Antibody Fv designs against the B5 domain of phenylalanine--tRNA ligase

The target is the B5 domain of the phenylalanine--tRNA ligase beta subunit from Mycoplasma mycoides subsp. mycoides SC.

Target sequence: KNKQSLEIKLNEINDLLGTNLTIKQIKSLFKHLDFKITNKDDLLDFQIDQNRIDITSKNDLCEEVARLYSYDKIDE

Starting Fv, with heavy chain (HC) and light chain (LC) each numbered sequentially: VH: QVQLQQSGPEDVKPGASVKISCKASGYSLTDSGLIYNWVKQSPGKGLEWLAHIWPSGMTRYNPSLKSRATLTVDKSSSTVYLELRSLTSEDSSVYYCARSNIKETGFALDYWGQGTTVTVSS VL: DIVMTQTPSSLPVSLGDQASISCRSSQSLLASNGKNYLEWYLQKPGQSPKLLIYKASNRFSGVPDRFSGSGSGTDFTLKISRVEAEDLGIYYCFQDLQYPFTFGAGTKLELK

The predicted pose of the binder on its target:
Amino acid sequence: KNKQSLEIKLNEINDLLGTNLTIKQIKSLFKHLDFKITNKDDLLDFQIDQNRIDITSKNDLCEEVARLYSYDKIDE
Amino acid sequence: QVQLQQSGPEDVKPGASVKISCKASGYSLTDSGLIYNWVKQSPGKGLEWLAHIWPSGMTRYNPSLKSRATLTVDKSSSTVYLELRSLTSEDSSVYYCARSNIKETGFALDYWGQGTTVTVSS
Amino acid sequence: DIVMTQTPSSLPVSLGDQASISCRSSQSLLASNGKNYLEWYLQKPGQSPKLLIYKASNRFSGVPDRFSGSGSGTDFTLKISRVEAEDLGIYYCFQDLQYPFTFGAGTKLELK
């Protein structure tokens, strides 16, 4: 089981994706997934879905945001 | 206007290395949301996704490459490179670069280069 | 790895026919947000592959409306309502849900 949490700043995510996502929007992308996201100011703490053993780094997490973001944009 | 121009054919010997280039034009290679992929097409066989690289230099490789490949990006020349090492006859193929745009089509390969033929012969 | 199985391997047609190509994945491509991570490409003779359909059913820019994609989960279909000569070539399905990304073996659309 993956019990890892990862910290990442909002600007790190937005710089990779070329987006202007808010913390609320990022939390919304994950709301039906088994991730827990908390924040202090612009620093987010992701408790990773225990079944996602493939997510072990900031880069893995950014790729997951990228997957979910593109999907939501098409859907909405 | 989006164009990916690949380097020309390579004829090399077994055990050698090859470095294939893919130059982006009609847009900025470093625009956010773009990912650069490499795809192999062997004679008489289908397509195999090999790897991709983000503008930041972060990479993801297909395990089938057995650590024989390295992707790099040169922002100043708007060029992405695939280096393949320890070549065998099974590496004789056409190699394509292809782009993904997460802001539009996700990881889909929306524009492709013309392909680079690599021939490994003794 | 997710295995992508295309049928048929070859599809002989007459111009003007409707054509239908099947792609089946070894695992569901349906993500929790209701979208399928499945694309279709066409490789015409002597050319690079070109994107036709992304996320199972969305036509890419410039793709004629005679092309349509459908399906969900593990079963997907590409349909061509009226085959034209420019549609001949090899069609590939592709999944981008899970690394490594994988292609089907291809379906050759050719004249009878």

All structures and binding outcomes here are computer predictions, and none has been measured.

For the HC W54V mutant, binding to the target probably deteriorates relative to the starting design, which stays as the template. HC W54, in CDR-H2, lies against target E63 and hydrogen bonds to it. Valine is much smaller and has no side-chain donor, so it gives up E63 and rests on target L17. A new backbone hydrogen bond between HC G33 and target G18 apparently does not make up the loss.

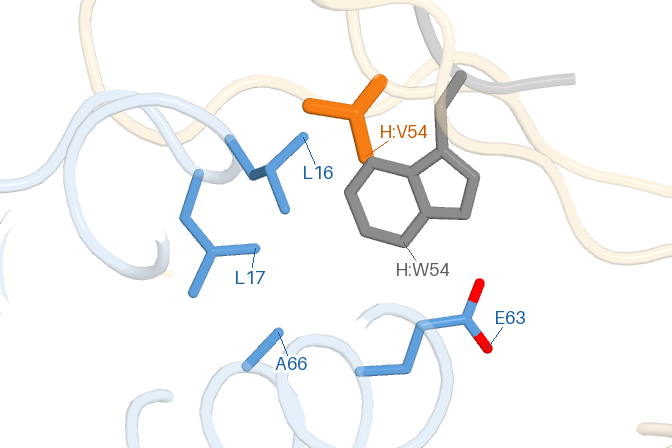
HC W54V near target L16, L17, E63 and A66, with the old side chain in gray, the new one in orange and target residues in blue. Only one of the repeated predictions is pictured each time, with dashes for its possible hydrogen bonds; the description keeps to bonds found in a majority of the models.

Predicted binding by the HC M58A mutant trails that of the template. The methionine, also in CDR-H2, reaches across to N59 and E63 on a target helix. The model cannot place the alanine mutant reliably, so its contacts are uncertain, but a lone methyl group is unlikely to cover the same surface. The methionine is kept.

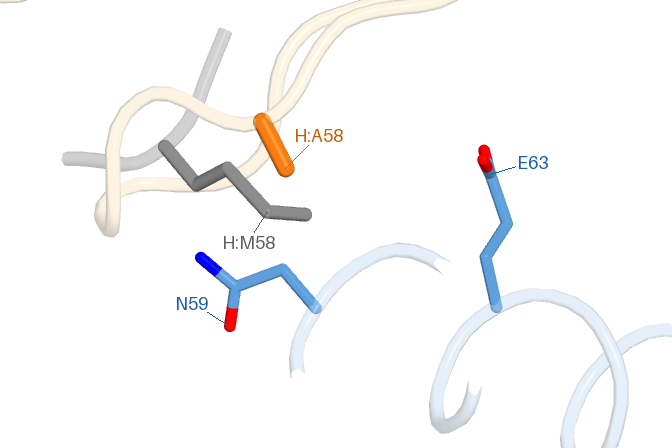
HC M58A with target N59 and E63.

In the LC A56V mutant, modelled recognition of the target is improved over the template. Neither alanine nor valine at this CDR-L2 position makes a lasting contact with the target. Elsewhere, LC N33 shifts its packing from target Y71 to L68. The larger side chain may act indirectly on the neighboring CDR-L1 loop, but the contacts do not explain the gain. This mutant becomes the template.

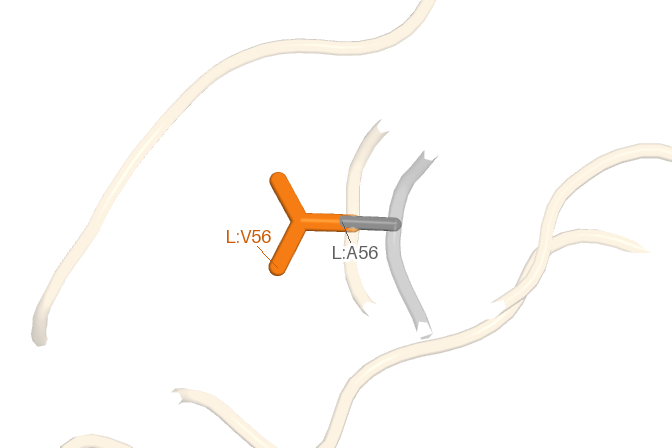
LC A56V, with no target residue close enough to be shown.

The HC E104K substitution is predicted to be inconsequential. The glutamate, in CDR-H3, has no stable contact with the target, and the lysine only grazes target I74. Reversing a charge might be expected to matter against a surface with several acidic residues, but neither side chain forms a salt bridge to it. The template is unchanged.

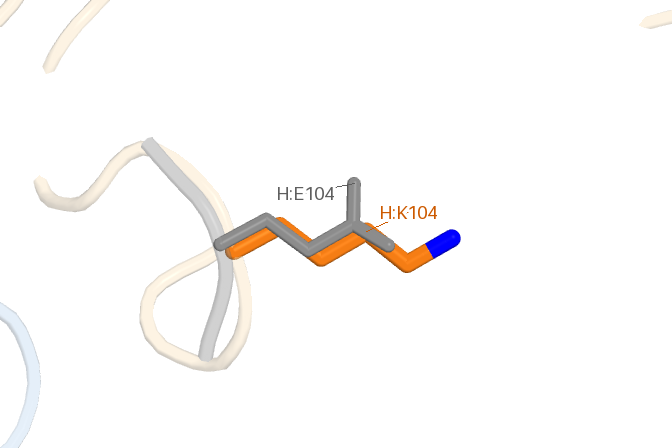
HC E104K, with no target residue near enough to appear.

HC S32G, when compared with the template, produces equivalent predicted binding. The CDR-H1 serine hydrogen bonds to the backbone of target G18, in the loop that follows a helix. Glycine loses that bond and makes only light contact with target D15, L16, L17 and G18. The bond therefore seems to be worth little, perhaps because water can satisfy the same groups. The substitution is not carried forward.

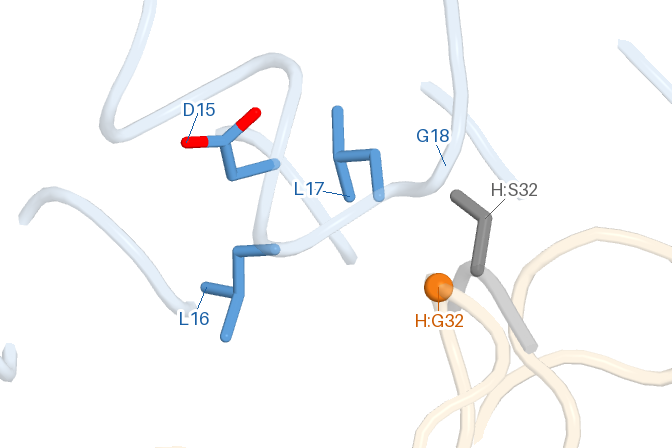
HC S32G beside target D15, L16, L17 and G18, with the old binder laid onto the new pose.

For the HC W54F mutant, binding probably deteriorates sharply. In the current template, the tryptophan packs against target L17, E63 and A66 and hydrogen bonds to E63. Phenylalanine still meets L17 and E63, but it loses A66 and has no ring NH to offer the carboxylate. Together with the valine result, this suggests that a hydrophobic or even aromatic side chain is not enough. The site appears to need the indole's breadth, its donor or both, and HC W54 stays.

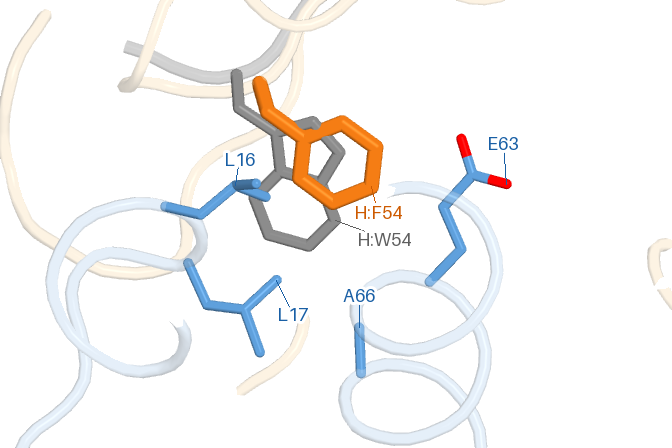
HC W54F among target L16, L17, E63 and A66.

Computed binding by the HC G33S mutant falls far behind that of the template. Glycine and serine at this CDR-H1 position both just brush target L17 and G18. The losses appear in CDR-H2, where HC H52 and HC W54 no longer hydrogen bond to target E63 and HC M58 leaves target C62. A plausible reading is that a side chain here crowds its surroundings, or disfavors a backbone shape open to glycine, and so disturbs the adjacent loop. The glycine is retained.

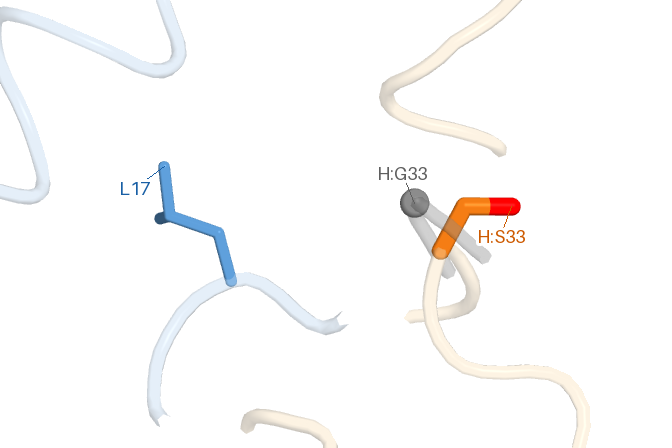
HC G33S next to target L17.

In the LC N33L mutant, predicted recognition of the target is poorer than in the template. The CDR-L1 asparagine packs against target L68, whereas leucine makes only glancing contact with target H32, L33 and L68. Although the two target leucines look like suitable partners for a greasy side chain, the new residue does not settle against them. Asparagine may also suit the turn of the loop better, and it remains in the template.

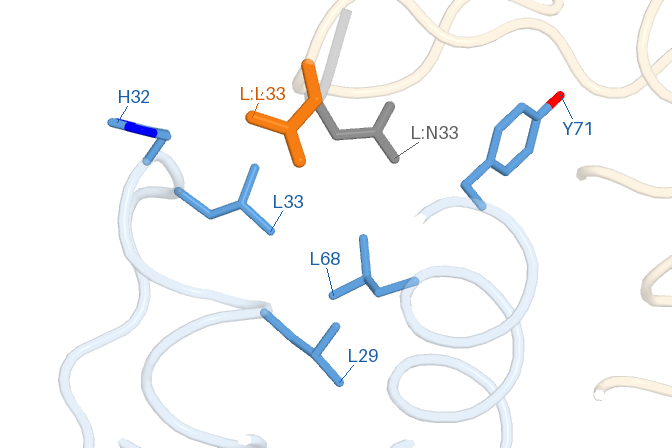
LC N33L with target L29, H32, L33, L68 and Y71.

The model's verdict on HC M58S is that it is detrimental. The methionine now spans target L16, N59 and C62, and serine trades all that packing for a hydrogen bond to N59. HC S56 also loses its packing and hydrogen bond with target L16. HC W54 gains contact with L16, and HC G33 forms a backbone hydrogen bond with target L17, but these seem insufficient. As with alanine, a short side chain appears unable to fill the site, so the template stands.

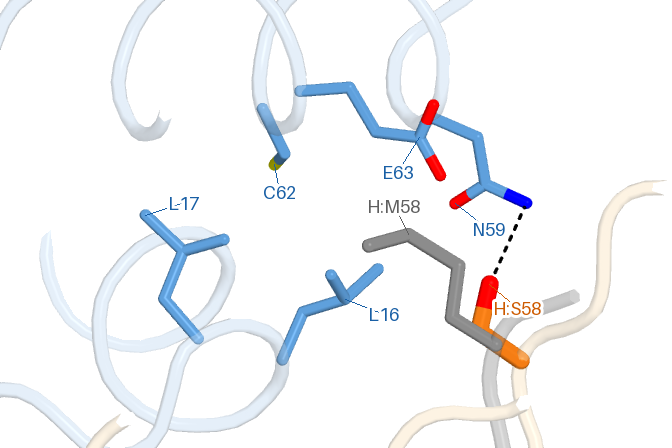
HC M58S with target L16, L17, N59, C62 and E63.

LC Y99F, set against the template, gives about the same predicted binding. The CDR-L3 tyrosine packs against target E63 and hydrogen bonds to it, and phenylalanine keeps only the packing. The salt bridge from HC R60 to target E63 and the contact of HC F107 with target A66 also disappear. The polar contacts to E63 thus seem unequal in value, and this hydroxyl looks dispensable, possibly because HC H52 and HC W54 still serve the carboxylate. The substitution is not adopted.

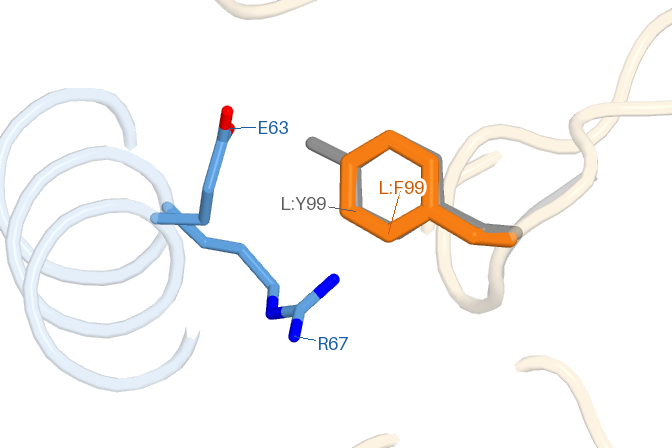
LC Y99F beside target E63 and R67.

For the HC M58F mutant, binding probably weakens. Of the methionine's partners, target L16, N59 and C62, phenylalanine keeps only N59. HC W54 picks up target L16 and HC P55 meets target L17 and G18, but the hydrogen bonds from HC H52 and HC W54 to target E63 are lost, as is the one from HC S56 to the L16 backbone. The rigid ring seems to shift CDR-H2 out of place. Since smaller and bulkier replacements both do worse, methionine's combination of reach and flexibility is the likely advantage, and it is kept.

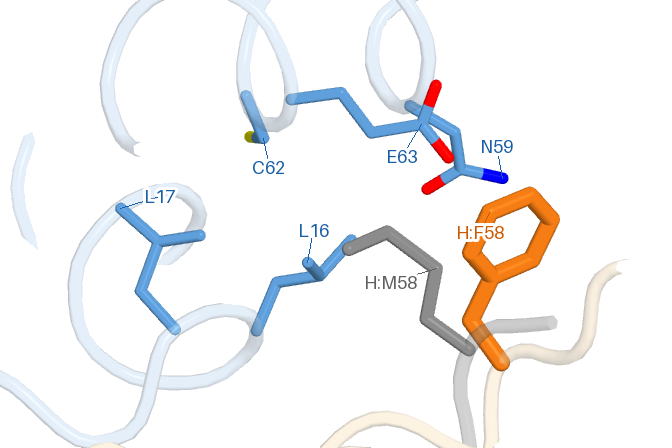
HC M58F with target L16, L17, N59, C62 and E63.

Modelled binding by the LC D96S mutant resembles that of the template. This CDR-L3 residue hydrogen bonds to target R67 through its backbone, which serine does just as aspartate does. That probably explains why removing an acid close to an arginine costs nothing evident. A new salt bridge between HC K103 and target E76 brings no net gain, and the template keeps its aspartate.

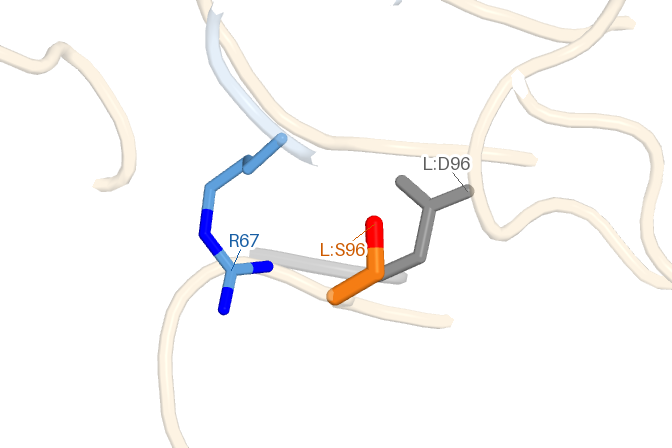
LC D96S next to target R67.

In the HC H52F mutant, recognition of the target is predicted to be poorer than in the template. The CDR-H2 histidine hydrogen bonds to target E63, while phenylalanine can only lie against it. The hydrogen bonds from HC W54 to target E63 and from HC S56 to target L16 go too, along with the packing of HC M58 on target C62. A compact polar ring probably both satisfies the carboxylate and lets the rest of the loop seat properly. The histidine stays.

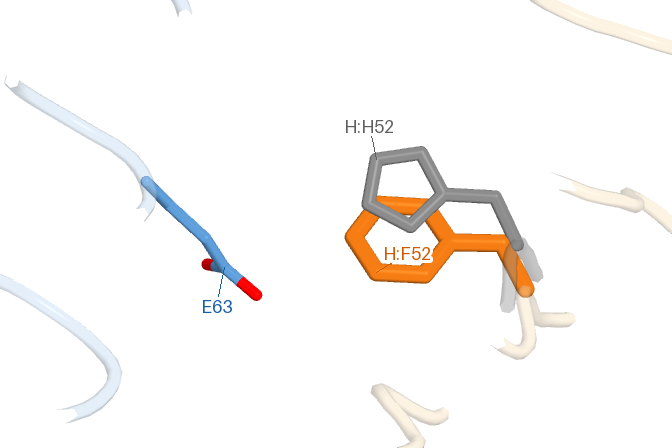
HC H52F beside target E63.

LC S32A is computed to make no real difference. Serine and alanine at this CDR-L1 position each make only marginal contact with target L33. The hydroxyl has no hydrogen bond to the target to lose, and both side chains are small, which fits a tolerant position at the rim of the interface. The template is left as it is.

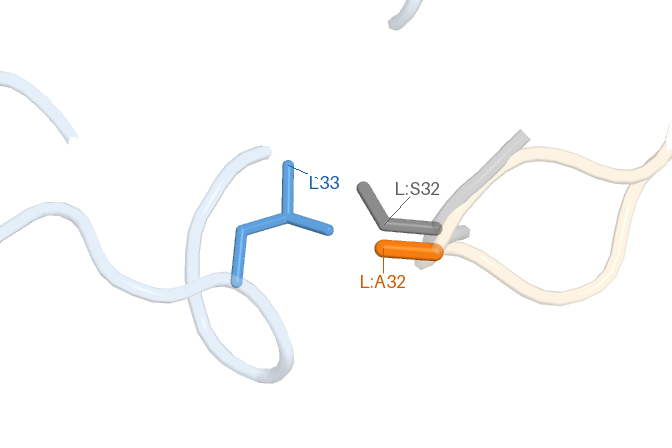
LC S32A near target L33.

HC S56T, when compared with the template, produces looser predicted binding. The CDR-H2 serine nestles against target L16 and hydrogen bonds to its backbone near the end of a helix. Threonine also has a hydroxyl, yet it loses the bond and hardly reaches L16, suggesting that its extra methyl prevents the same close approach. Elsewhere, HC W54 gains target L16, HC I102 exchanges target Y69 for L17, and HC K103 bonds to the backbone of target G18, apparently without compensating. The serine is retained.

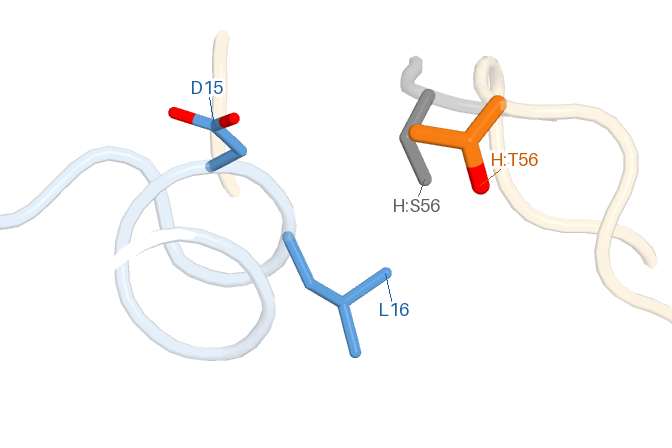
HC S56T with target D15 and L16.

For the LC L97V mutant, binding probably improves by a large margin. The CDR-L3 leucine makes a backbone hydrogen bond to target R67, whereas valine only skims R67 and Y71, so the residue's own contacts do not account for the gain. Around it, HC I102 gains packing and a backbone hydrogen bond with target S70, and LC A31 packs against target Y71. HC I102 and HC F107 leave target A66, and LC N33 leaves target L68. The shorter, branched side chain may let CDR-H3 and CDR-L1 settle more favorably around S70 and Y71. This mutant becomes the template.

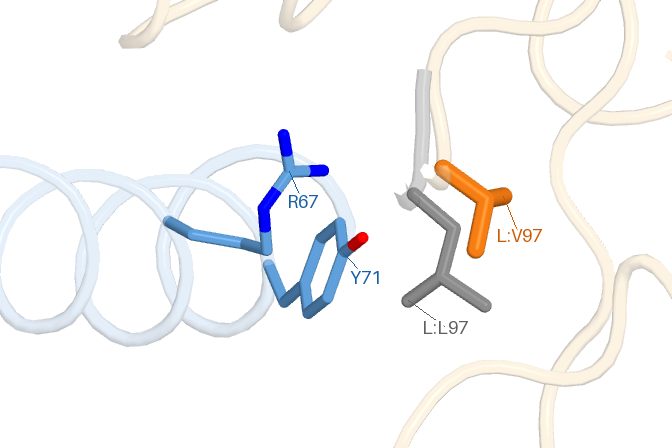
LC L97V with target R67 and Y71.

Predicted binding by the HC G33A mutant trails that of the template by a wide margin. The glycine lightly touches target L17, and alanine adds only a faint contact with target L16. CDR-H2 again suffers, as HC S56 loses its hold on target L16 and HC M58 comes off target C62. New contacts of HC W54 with target L16, HC I102 with target A66 and HC K103 with the target G18 backbone do not rescue it. With serine and alanine both so costly, the position seems unable to accept even a small side chain, and the glycine stays.

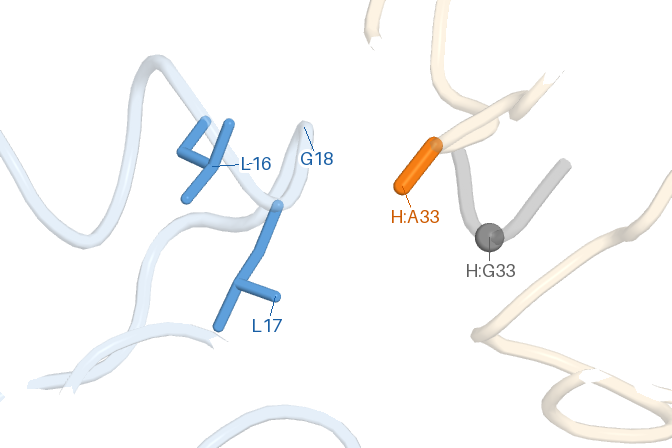
HC G33A beside target L16, L17 and G18.

The best design overall carries LC A56V+L97V and is predicted to bind far better than the starting Fv, with a confidently modelled interface.

Final sequence: VH: QVQLQQSGPEDVKPGASVKISCKASGYSLTDSGLIYNWVKQSPGKGLEWLAHIWPSGMTRYNPSLKSRATLTVDKSSSTVYLELRSLTSEDSSVYYCARSNIKETGFALDYWGQGTTVTVSS VL: DIVMTQTPSSLPVSLGDQASISCRSSQSLLASNGKNYLEWYLQKPGQSPKLLIYKVSNRFSGVPDRFSGSGSGTDFTLKISRVEAEDLGIYYCFQDVQYPFTFGAGTKLELK

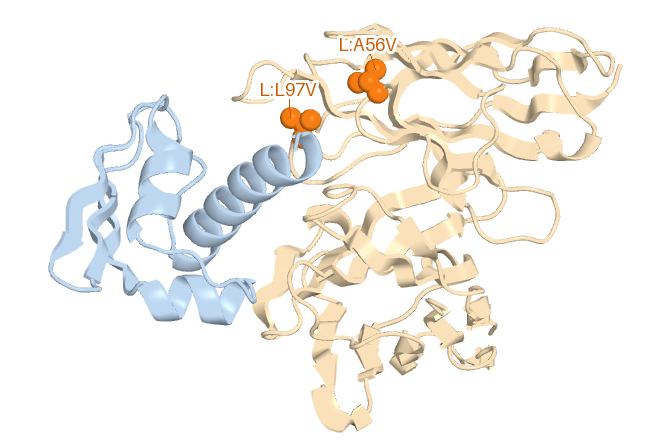
The whole final complex, with the target in pale blue, the binder in pale orange and the side chains that differ from the start as orange spheres.

The predictions favor a binder whose CDR-H2 fits closely over target E63 and the neighboring L16, L17, N59, C62 and A66. This calls for a small polar ring at HC H52 and a broad ring with a donor at HC W54, both bonded to target E63. It also calls for a long, flexible hydrophobic side chain at HC M58, a small unbranched hydroxyl at HC S56, and no side chain at HC G33.

Along target R67 to D75, the predictions favor valine at LC 97 and LC 56, both probably acting indirectly, and asparagine over leucine at LC 33. In the final model, HC I102, K103 and F107 cover target R67, Y69 and S70, while LC A31, N33 and Y37 gather around target Y71. LC K35 and K55 pair with target D75, and HC R60 with target D60. Apart from LC N33, these residues are not tested by substitution.

HC S32, HC E104, LC S32, LC D96 and LC Y99 each tolerate the one replacement tried, with no predicted benefit. The changes to avoid are adding a side chain at HC G33, removing the donors at HC H52 or W54, branching at HC S56, and making HC M58 either short or aromatic.